# Shaping an antibody Fv against a TfoX domain protein

The target is the TfoX C-terminal domain-containing protein from Arsenicicoccus.

Target sequence: MTAESNHAKDVDKVSGSRARVEALPNIGPKLAAALRAVGVPDAETLRQRGSEAVWRDMREQGLFDDATSLQALEGAVRGVRWHDLDRGLRARLVEIATDPDHENGFAADAG

Starting Fv, numbered sequentially along each chain: VH: QVQLVQSGAEVKKPGASVKVSCKAFGYTFTRYAIHWVRQAPGQGLEWVGWIIPRYGGTNYAQKFQGRVTMTRDTSISTAYMELSRLRSDDTAVYYCARNVRIGGIAIGLAYWGQGTMVTVSS VL: DIQMTQSPSSVSASVGDRVTIACRASQSVGKKLNWYQQRPGKAPQLLIYAASNLESGVPSRFSGSGSGTDFTLTINSLQPEDFATYYCQQNSSMTQTFGGGTKLEIK

Folding the sequences together gives this model.
Amino acid sequence: MTAESNHAKDVDKVSGSRARVEALPNIGPKLAAALRAVGVPDAETLRQRGSEAVWRDMREQGLFDDATSLQALEGAVRGVRWHDLDRGLRARLVEIATDPDHENGFAADAG
Amino acid sequence: QVQLVQSGAEVKKPGASVKVSCKAFGYTFTRYAIHWVRQAPGQGLEWVGWIIPRYGGTNYAQKFQGRVTMTRDTSISTAYMELSRLRSDDTAVYYCARNVRIGGIAIGLAYWGQGTMVTVSS
Amino acid sequence: DIQMTQSPSSVSASVGDRVTIACRASQSVGKKLNWYQQRPGKAPQLLIYAASNLESGVPSRFSGSGSGTDFTLTINSLQPEDFATYYCQQNSSMTQTFGGGTKLEIK
């Protein structure tokens, strides 16, 4: 085991898992503010909850509801620019954003 | 029935602070944002900000940044707006309001409190 | 913040008239534009959401149109209860804004 390998194992400080969401690709100031408003302050929380669940929370609160924001969050989760997402995945995300109640069984707003 | 009930009228001197309450009835308080909107006598509506009660997240109009604080107490279904360093042009009726959703999408403000008159005079 | 400009600031009309009120946004808000009616001494009431959809219980003589930056509220065949102040409001941005209002007065 080399000395550099031991320093690489202190990698939590460079992993970005606790990084503010602004450090992620696709996340500008407005989207970051919306993420914090729905309880997603860091990269770890975004990854745990997933792009679609967080997007649905933002949509429910009237913060973001468009296909681009959903693609931005998925790109952020994967660490890539959203336009670099696989074409099939992008099409799937656009379909979700334009018909968000399809196949989810989401029928009512009540608890 | 959804209902928002606000605290009573306040008279304050310049430089003081005011805290207005808005108690929610008839729905799950944590599911909807609460907006604050004010209206000076004879004037139009002015959006102050919102709070998301579930998470406590807020957003304020630029004009009020640094002077307004919105909080909530989910145990009593109550939102609060505090405005500090009051001046005479803060004299207004302050409303709380809640959005509604159609198809899961937040839309306009359908439910309004009765308003709280705040008068700032020396 | 997105600036919302309403015109006219006031209008005088008779029962049965058709009235049109304009609202302009300083940047595109898509269809995220709502209209409110406020009677004297009362809280505002939502009339129209998402530019053109009537809120429940709103009479069909009200209609809304527009997209982007230019929006219109139309009241066909004005009734006595329609004499009030009307506000547009955008909810496209996290920092929402109202127009300055249009007071509709009986002639």

All structures and binding effects described here are computed predictions, not laboratory measurements.

## Candidate 1

Problem: What follows from heavy-chain Arg101→Lys + heavy-chain Ile105→Glu + light-chain Met94→Ile?

Solution: Predicted affinity decreases sharply. Originally, heavy-chain Arg101 forms salt bridges with target Glu60 and Asp109, heavy-chain Ile105 rests against target Arg59, and light-chain Met94 covers target Ala33, Ala34 and Leu63. The candidate has no reliable placement, so no single change can be blamed.

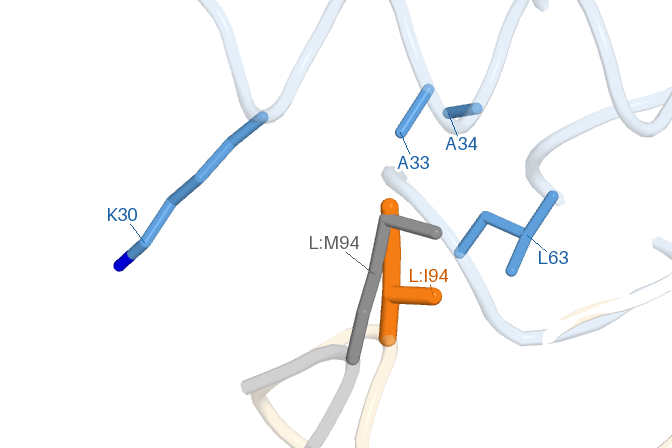
Light-chain Met94→Ile near target Ala33, Ala34 and Leu63, with the old side chain gray, the new one orange and target residues blue. Throughout, dashed lines are the polar contacts of just the one model drawn; a bond that most other predictions lack is treated as absent in the text.

## Candidate 2

Problem: How does heavy-chain Arg31→His + Ala33→Ser + Arg101→Leu fare?

Solution: Predicted affinity is essentially unchanged, and the starting design stays. Salt bridges to target Asp109 and Glu60 disappear, but the new histidine and leucine contact target Phe106, and heavy-chain Tyr111 hydrogen-bonds to the backbone of target Gly111. Gains may offset losses.

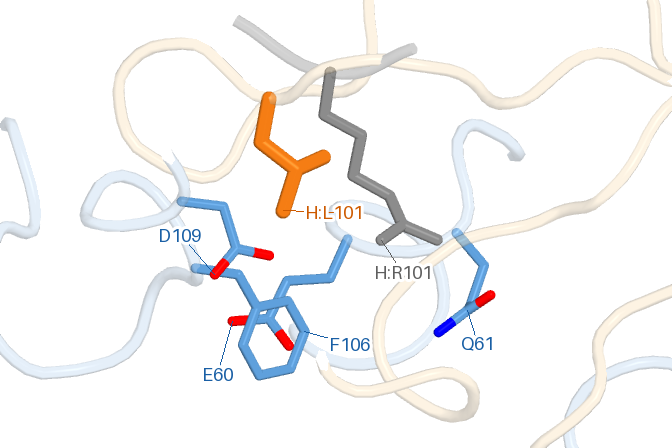
Heavy-chain Arg101→Leu with target Glu60, Phe106 and Asp109.

## Candidate 3

Problem: What about heavy-chain Arg31→His + Ala33→Leu + Ile105→Leu?

Solution: It scores below the starting design. The new leucines reach target Gln61 and Asp65, but heavy-chain positions 31 and 101 lose their salt bridges to target Asp109. A replacement bridge from heavy-chain Arg98 apparently does not compensate.

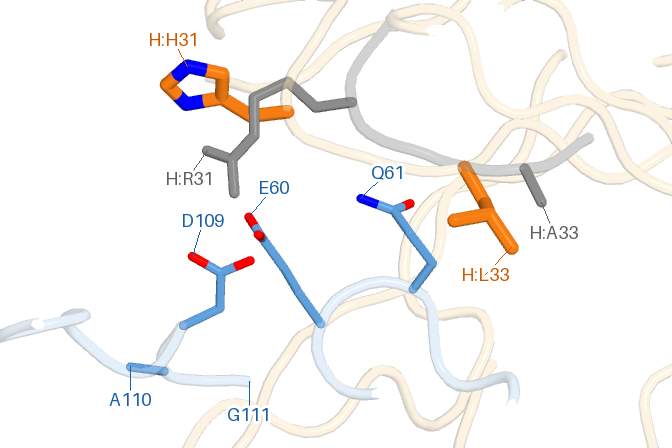
Heavy-chain Arg31→His + Ala33→Leu with target Glu60, Gln61 and Asp109.

## Candidate 4

Problem: What does heavy-chain Ile52→Leu do?

Solution: The modelled interface deteriorates greatly. The isoleucine sits against target Ala37 and Gln61, whereas leucine yields no dependable complex. These residues are the same size but branch differently, suggesting that shape matters here.

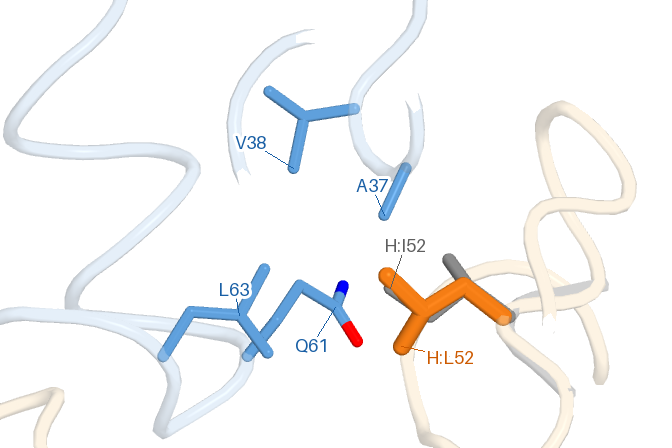
Heavy-chain Ile52→Leu, laid onto the earlier design's pose, with target Ala37 and Gln61.

## Candidate 5

Problem: How does light-chain Met94→Asp affect the prediction?

Solution: Predicted affinity is far lower, and the Fv's position becomes uncertain. The methionine covers a nonpolar patch of target Ala33, Ala34 and Leu63. A short, charged aspartate would probably cover it poorly and be costly to bury.

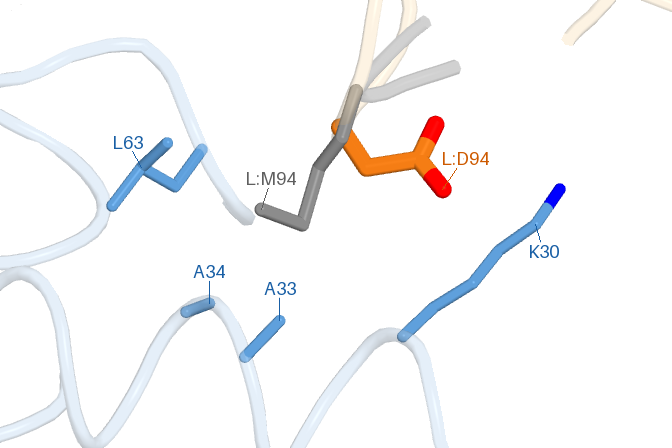
Light-chain Met94→Asp with target Lys30, Ala33, Ala34 and Leu63.

## Candidate 6

Problem: What comes of heavy-chain Ile105→Ala, in CDR-H3?

Solution: The modelled interface improves, making this the best design so far. Alanine still touches target Arg59, and neighbouring heavy-chain Ala106 gains a backbone-to-backbone hydrogen bond with that residue. The smaller side chain may let the loop settle closer.

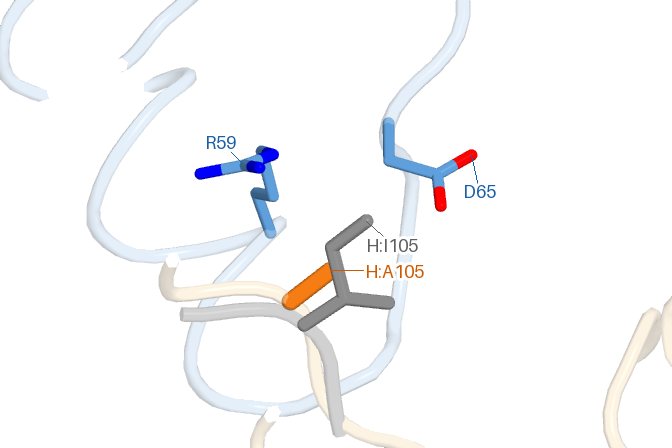
Heavy-chain Ile105→Ala with target Arg59 and Asp65.

## Candidate 7

Problem: Where does heavy-chain Ala105→Trp + Ala106→Leu lead?

Solution: The candidate scores far below the best design so far. Both positions leave target Arg59, the tryptophan for target Asp65 and the leucine for target Glu60 and Gln61. The Fv shifts and several hydrogen bonds involving backbone vanish, suggesting that the pair is too bulky.

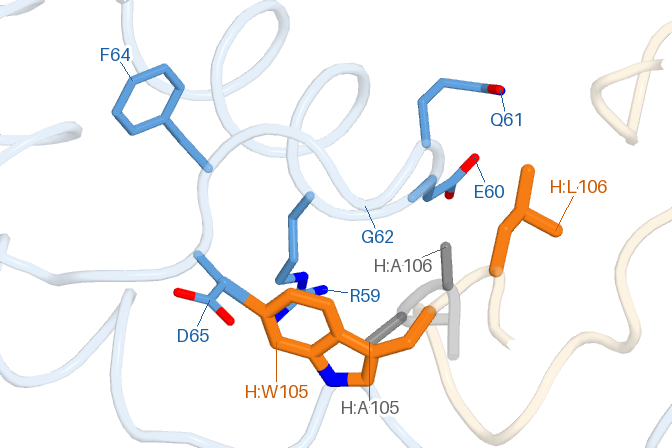
Heavy-chain Ala105→Trp + Ala106→Leu with target Arg59, Glu60, Gln61 and Asp65.

## Candidate 8

Problem: What results from heavy-chain Tyr55→Phe + heavy-chain Gly103→Ala + light-chain Lys32→Phe?

Solution: Predicted affinity decreases steeply. Without its hydroxyl, heavy-chain position 55 loses its hydrogen bond to target Asp57, while light-chain position 32 loses its salt bridge to target Asp65. The new alanine keeps a backbone bond to target Arg59, but the Fv moves and heavy-chain Ala105 and Ala106 release that residue. Salt bridges gained elsewhere seem insufficient.

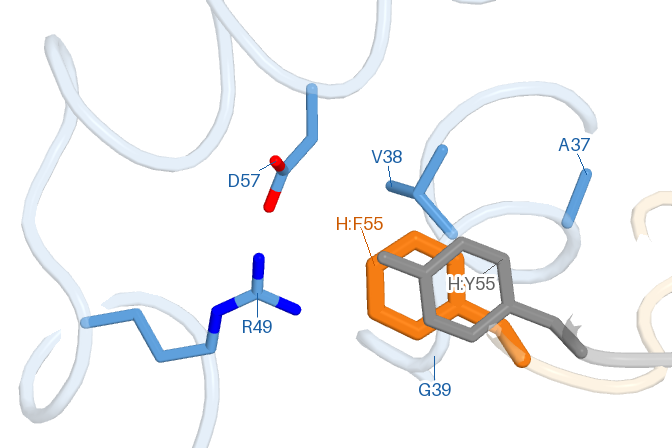
Heavy-chain Tyr55→Phe with target Val38, Gly39 and Asp57.

## Candidate 9

Problem: How does heavy-chain Tyr55→Lys + Arg101→Leu + Ala105→Val compare?

Solution: It scores far below the best design so far, with no trustworthy structure to inspect. The changes remove an aromatic ring from target Ala37, Val38 and Gly39, remove the charge paired with target Glu60, and add bulk beside target Arg59. Any could contribute.

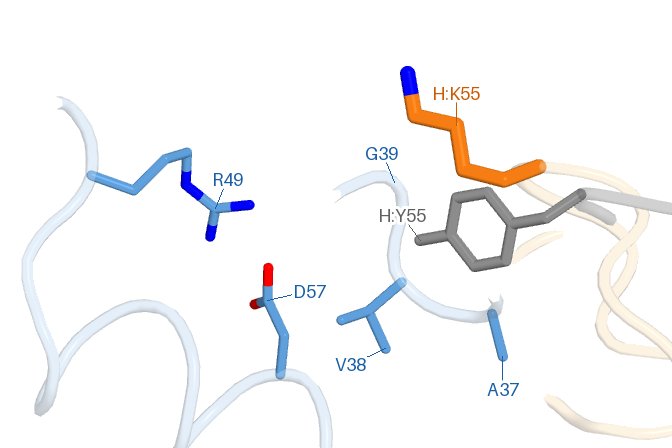
Heavy-chain Tyr55→Lys with target Ala37, Val38, Gly39 and Asp57.

## Candidate 10

Problem: What happens with heavy-chain Arg31→Asp + light-chain Ser92→Phe?

Solution: Predicted affinity increases, and both changes are carried forward. By now the arginine hydrogen-bonds to target Gln61 through its backbone, and aspartate does the same. The phenylalanine only grazes target Leu63, where serine had no consistent contact. These contacts do not readily explain the gain.

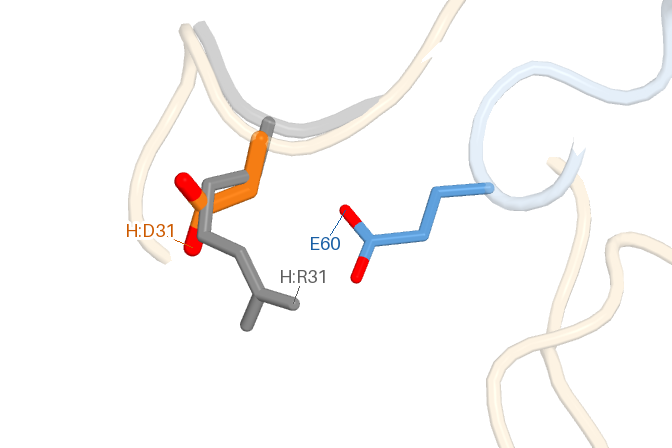
Heavy-chain Arg31→Asp with target Glu60.

## Candidate 11

Problem: What does heavy-chain Arg101→Leu do alone?

Solution: Predicted affinity is lower. Leucine still lies against target Glu60 but cannot donate arginine's side-chain hydrogen bond to its backbone. That loss may outweigh a new salt bridge between heavy-chain Arg54 and target Asp57.

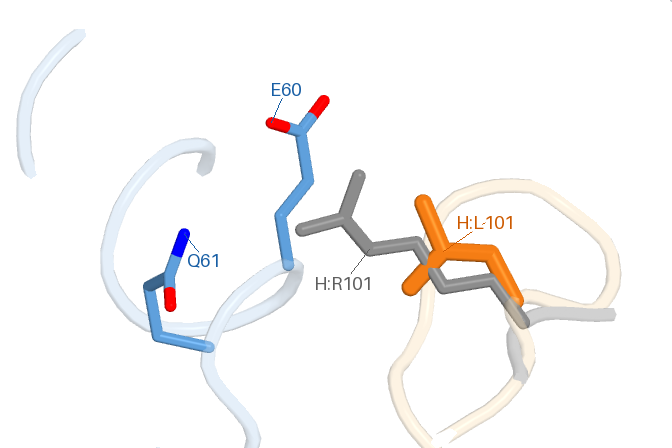
Heavy-chain Arg101→Leu with target Glu60 and Gln61.

## Candidate 12

Problem: What is the effect of heavy-chain Ile52→Tyr + Gly103→His?

Solution: The modelled interface deteriorates. The histidine keeps the backbone bond to target Arg59 and adds contacts with target His102 and Glu103. The new tyrosine trades target Ala37 for Val38, perhaps disturbing nearby heavy-chain Tyr55, which loses hydrogen bonds to target Arg49 and Asp57.

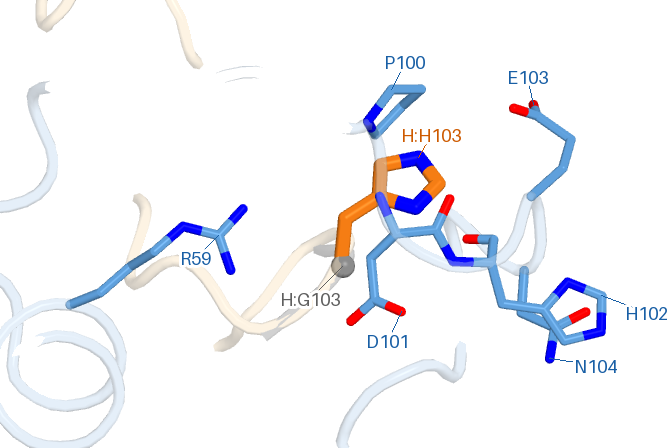
Heavy-chain Gly103→His, with the old binder laid onto the new pose, near target Arg59, His102 and Glu103.

## Candidate 13

Problem: How does heavy-chain Tyr32→Lys + Tyr55→His + Gly103→Trp turn out?

Solution: Predicted affinity is much lower, and no credible arrangement emerges. Beforehand, heavy-chain Tyr32 only brushes target Gln61, whereas heavy-chain Tyr55 hydrogen-bonds to target Arg49 and Asp57, and heavy-chain Gly103 to target Arg59. The last two changes therefore seem likelier causes, though neither is isolated.

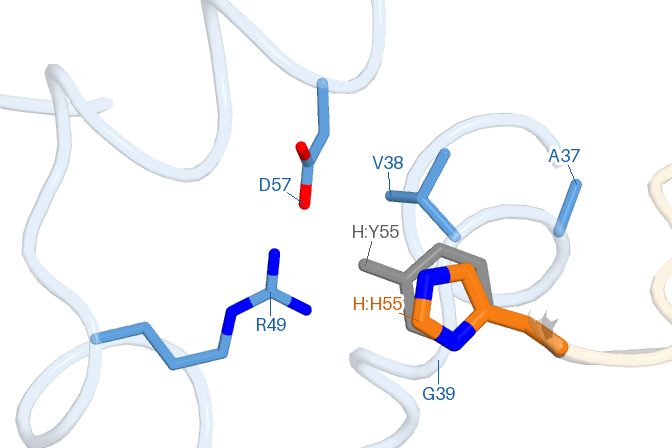
Heavy-chain Tyr55→His, laid onto the earlier design's pose, with target Val38, Arg49 and Asp57.

## Candidate 14

Problem: What follows from heavy-chain Tyr32→His + Gly57→Ser + Arg101→Leu?

Solution: This candidate scores above the best design so far and replaces it. Where glycine hardly reached target Ala37, serine rests against it and hydrogen-bonds to its backbone. The histidine, like the tyrosine, only skims target Gln61. The leucine's contact with target Glu60 and the bridge from heavy-chain Arg54 to target Asp57 both appeared in Candidate 11, which scored lower. The serine is thus a plausible, unproven source of the gain.

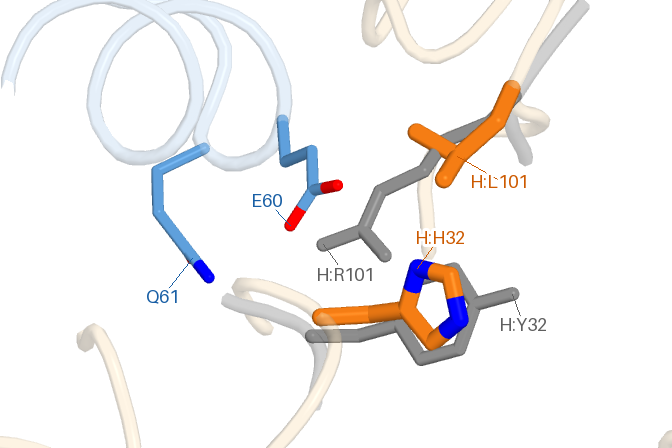
Heavy-chain Tyr32→His + Arg101→Leu with target Glu60 and Gln61.

## Candidate 15

Problem: How does heavy-chain Tyr55→Thr fare?

Solution: Predicted affinity decreases. The shorter threonine keeps contact with target Val38 but misses target Gly39 and Asp57. It hydrogen-bonds to the backbone of target Ala37 while heavy-chain Ser57 loses its own bond there, so the exchange probably adds little.

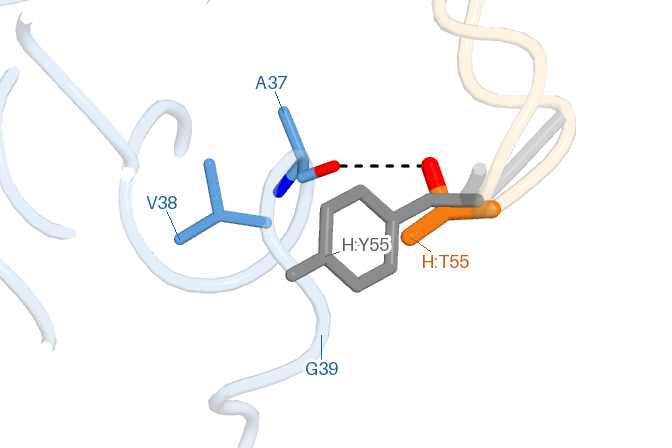
Heavy-chain Tyr55→Thr, with the old binder laid onto the new pose, near target Ala37, Val38 and Gly39.

## What the predictions favor

The best design is Candidate 14, with far higher predicted affinity than the start. It carries heavy-chain Arg31→Asp + Tyr32→His + Gly57→Ser + Arg101→Leu + Ile105→Ala and light-chain Ser92→Phe.

Final sequence: VH: QVQLVQSGAEVKKPGASVKVSCKAFGYTFTDHAIHWVRQAPGQGLEWVGWIIPRYGSTNYAQKFQGRVTMTRDTSISTAYMELSRLRSDDTAVYYCARNVLIGGAAIGLAYWGQGTMVTVSS VL: DIQMTQSPSSVSASVGDRVTIACRASQSVGKKLNWYQQRPGKAPQLLIYAASNLESGVPSRFSGSGSGTDFTLTINSLQPEDFATYYCQQNFSMTQTFGGGTKLEIK

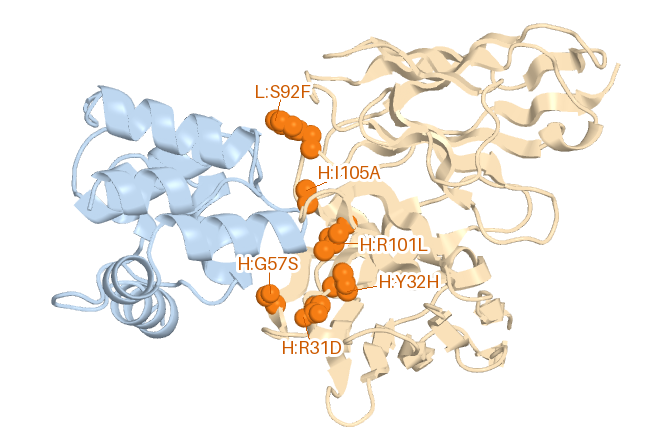
The whole final complex, with the target pale blue, the binder pale orange and side chains that differ from the start as orange spheres.

In heavy-chain CDR-H2, the predictions favor nonpolar Trp50 and Ile52 around target Ala37, Gln61 and Leu63, with a small hydrogen-bonding residue at position 57. Heavy-chain Tyr55 supplies a ring for target Val38 and Gly39 and a hydroxyl for target Asp57, which also pairs with heavy-chain Arg54.

In heavy-chain CDR-H3, they favor small residues at 103, 105 and 106, holding target Arg59 largely through backbone hydrogen bonds. The backbones of heavy-chain Asp31 and Ala33 likewise engage target Gln61. Heavy-chain position 101 lies against target Glu60, where arginine scores above leucine when nothing else changes. On the light chain, the favored designs keep positive Lys32 opposite target Asp65 and nonpolar Met94 over target Ala33, Ala34 and Leu63.

The predictions argue against replacing heavy-chain Ile52 or Tyr55, putting aspartate at light-chain position 94, or enlarging heavy-chain positions 105 and 106 together.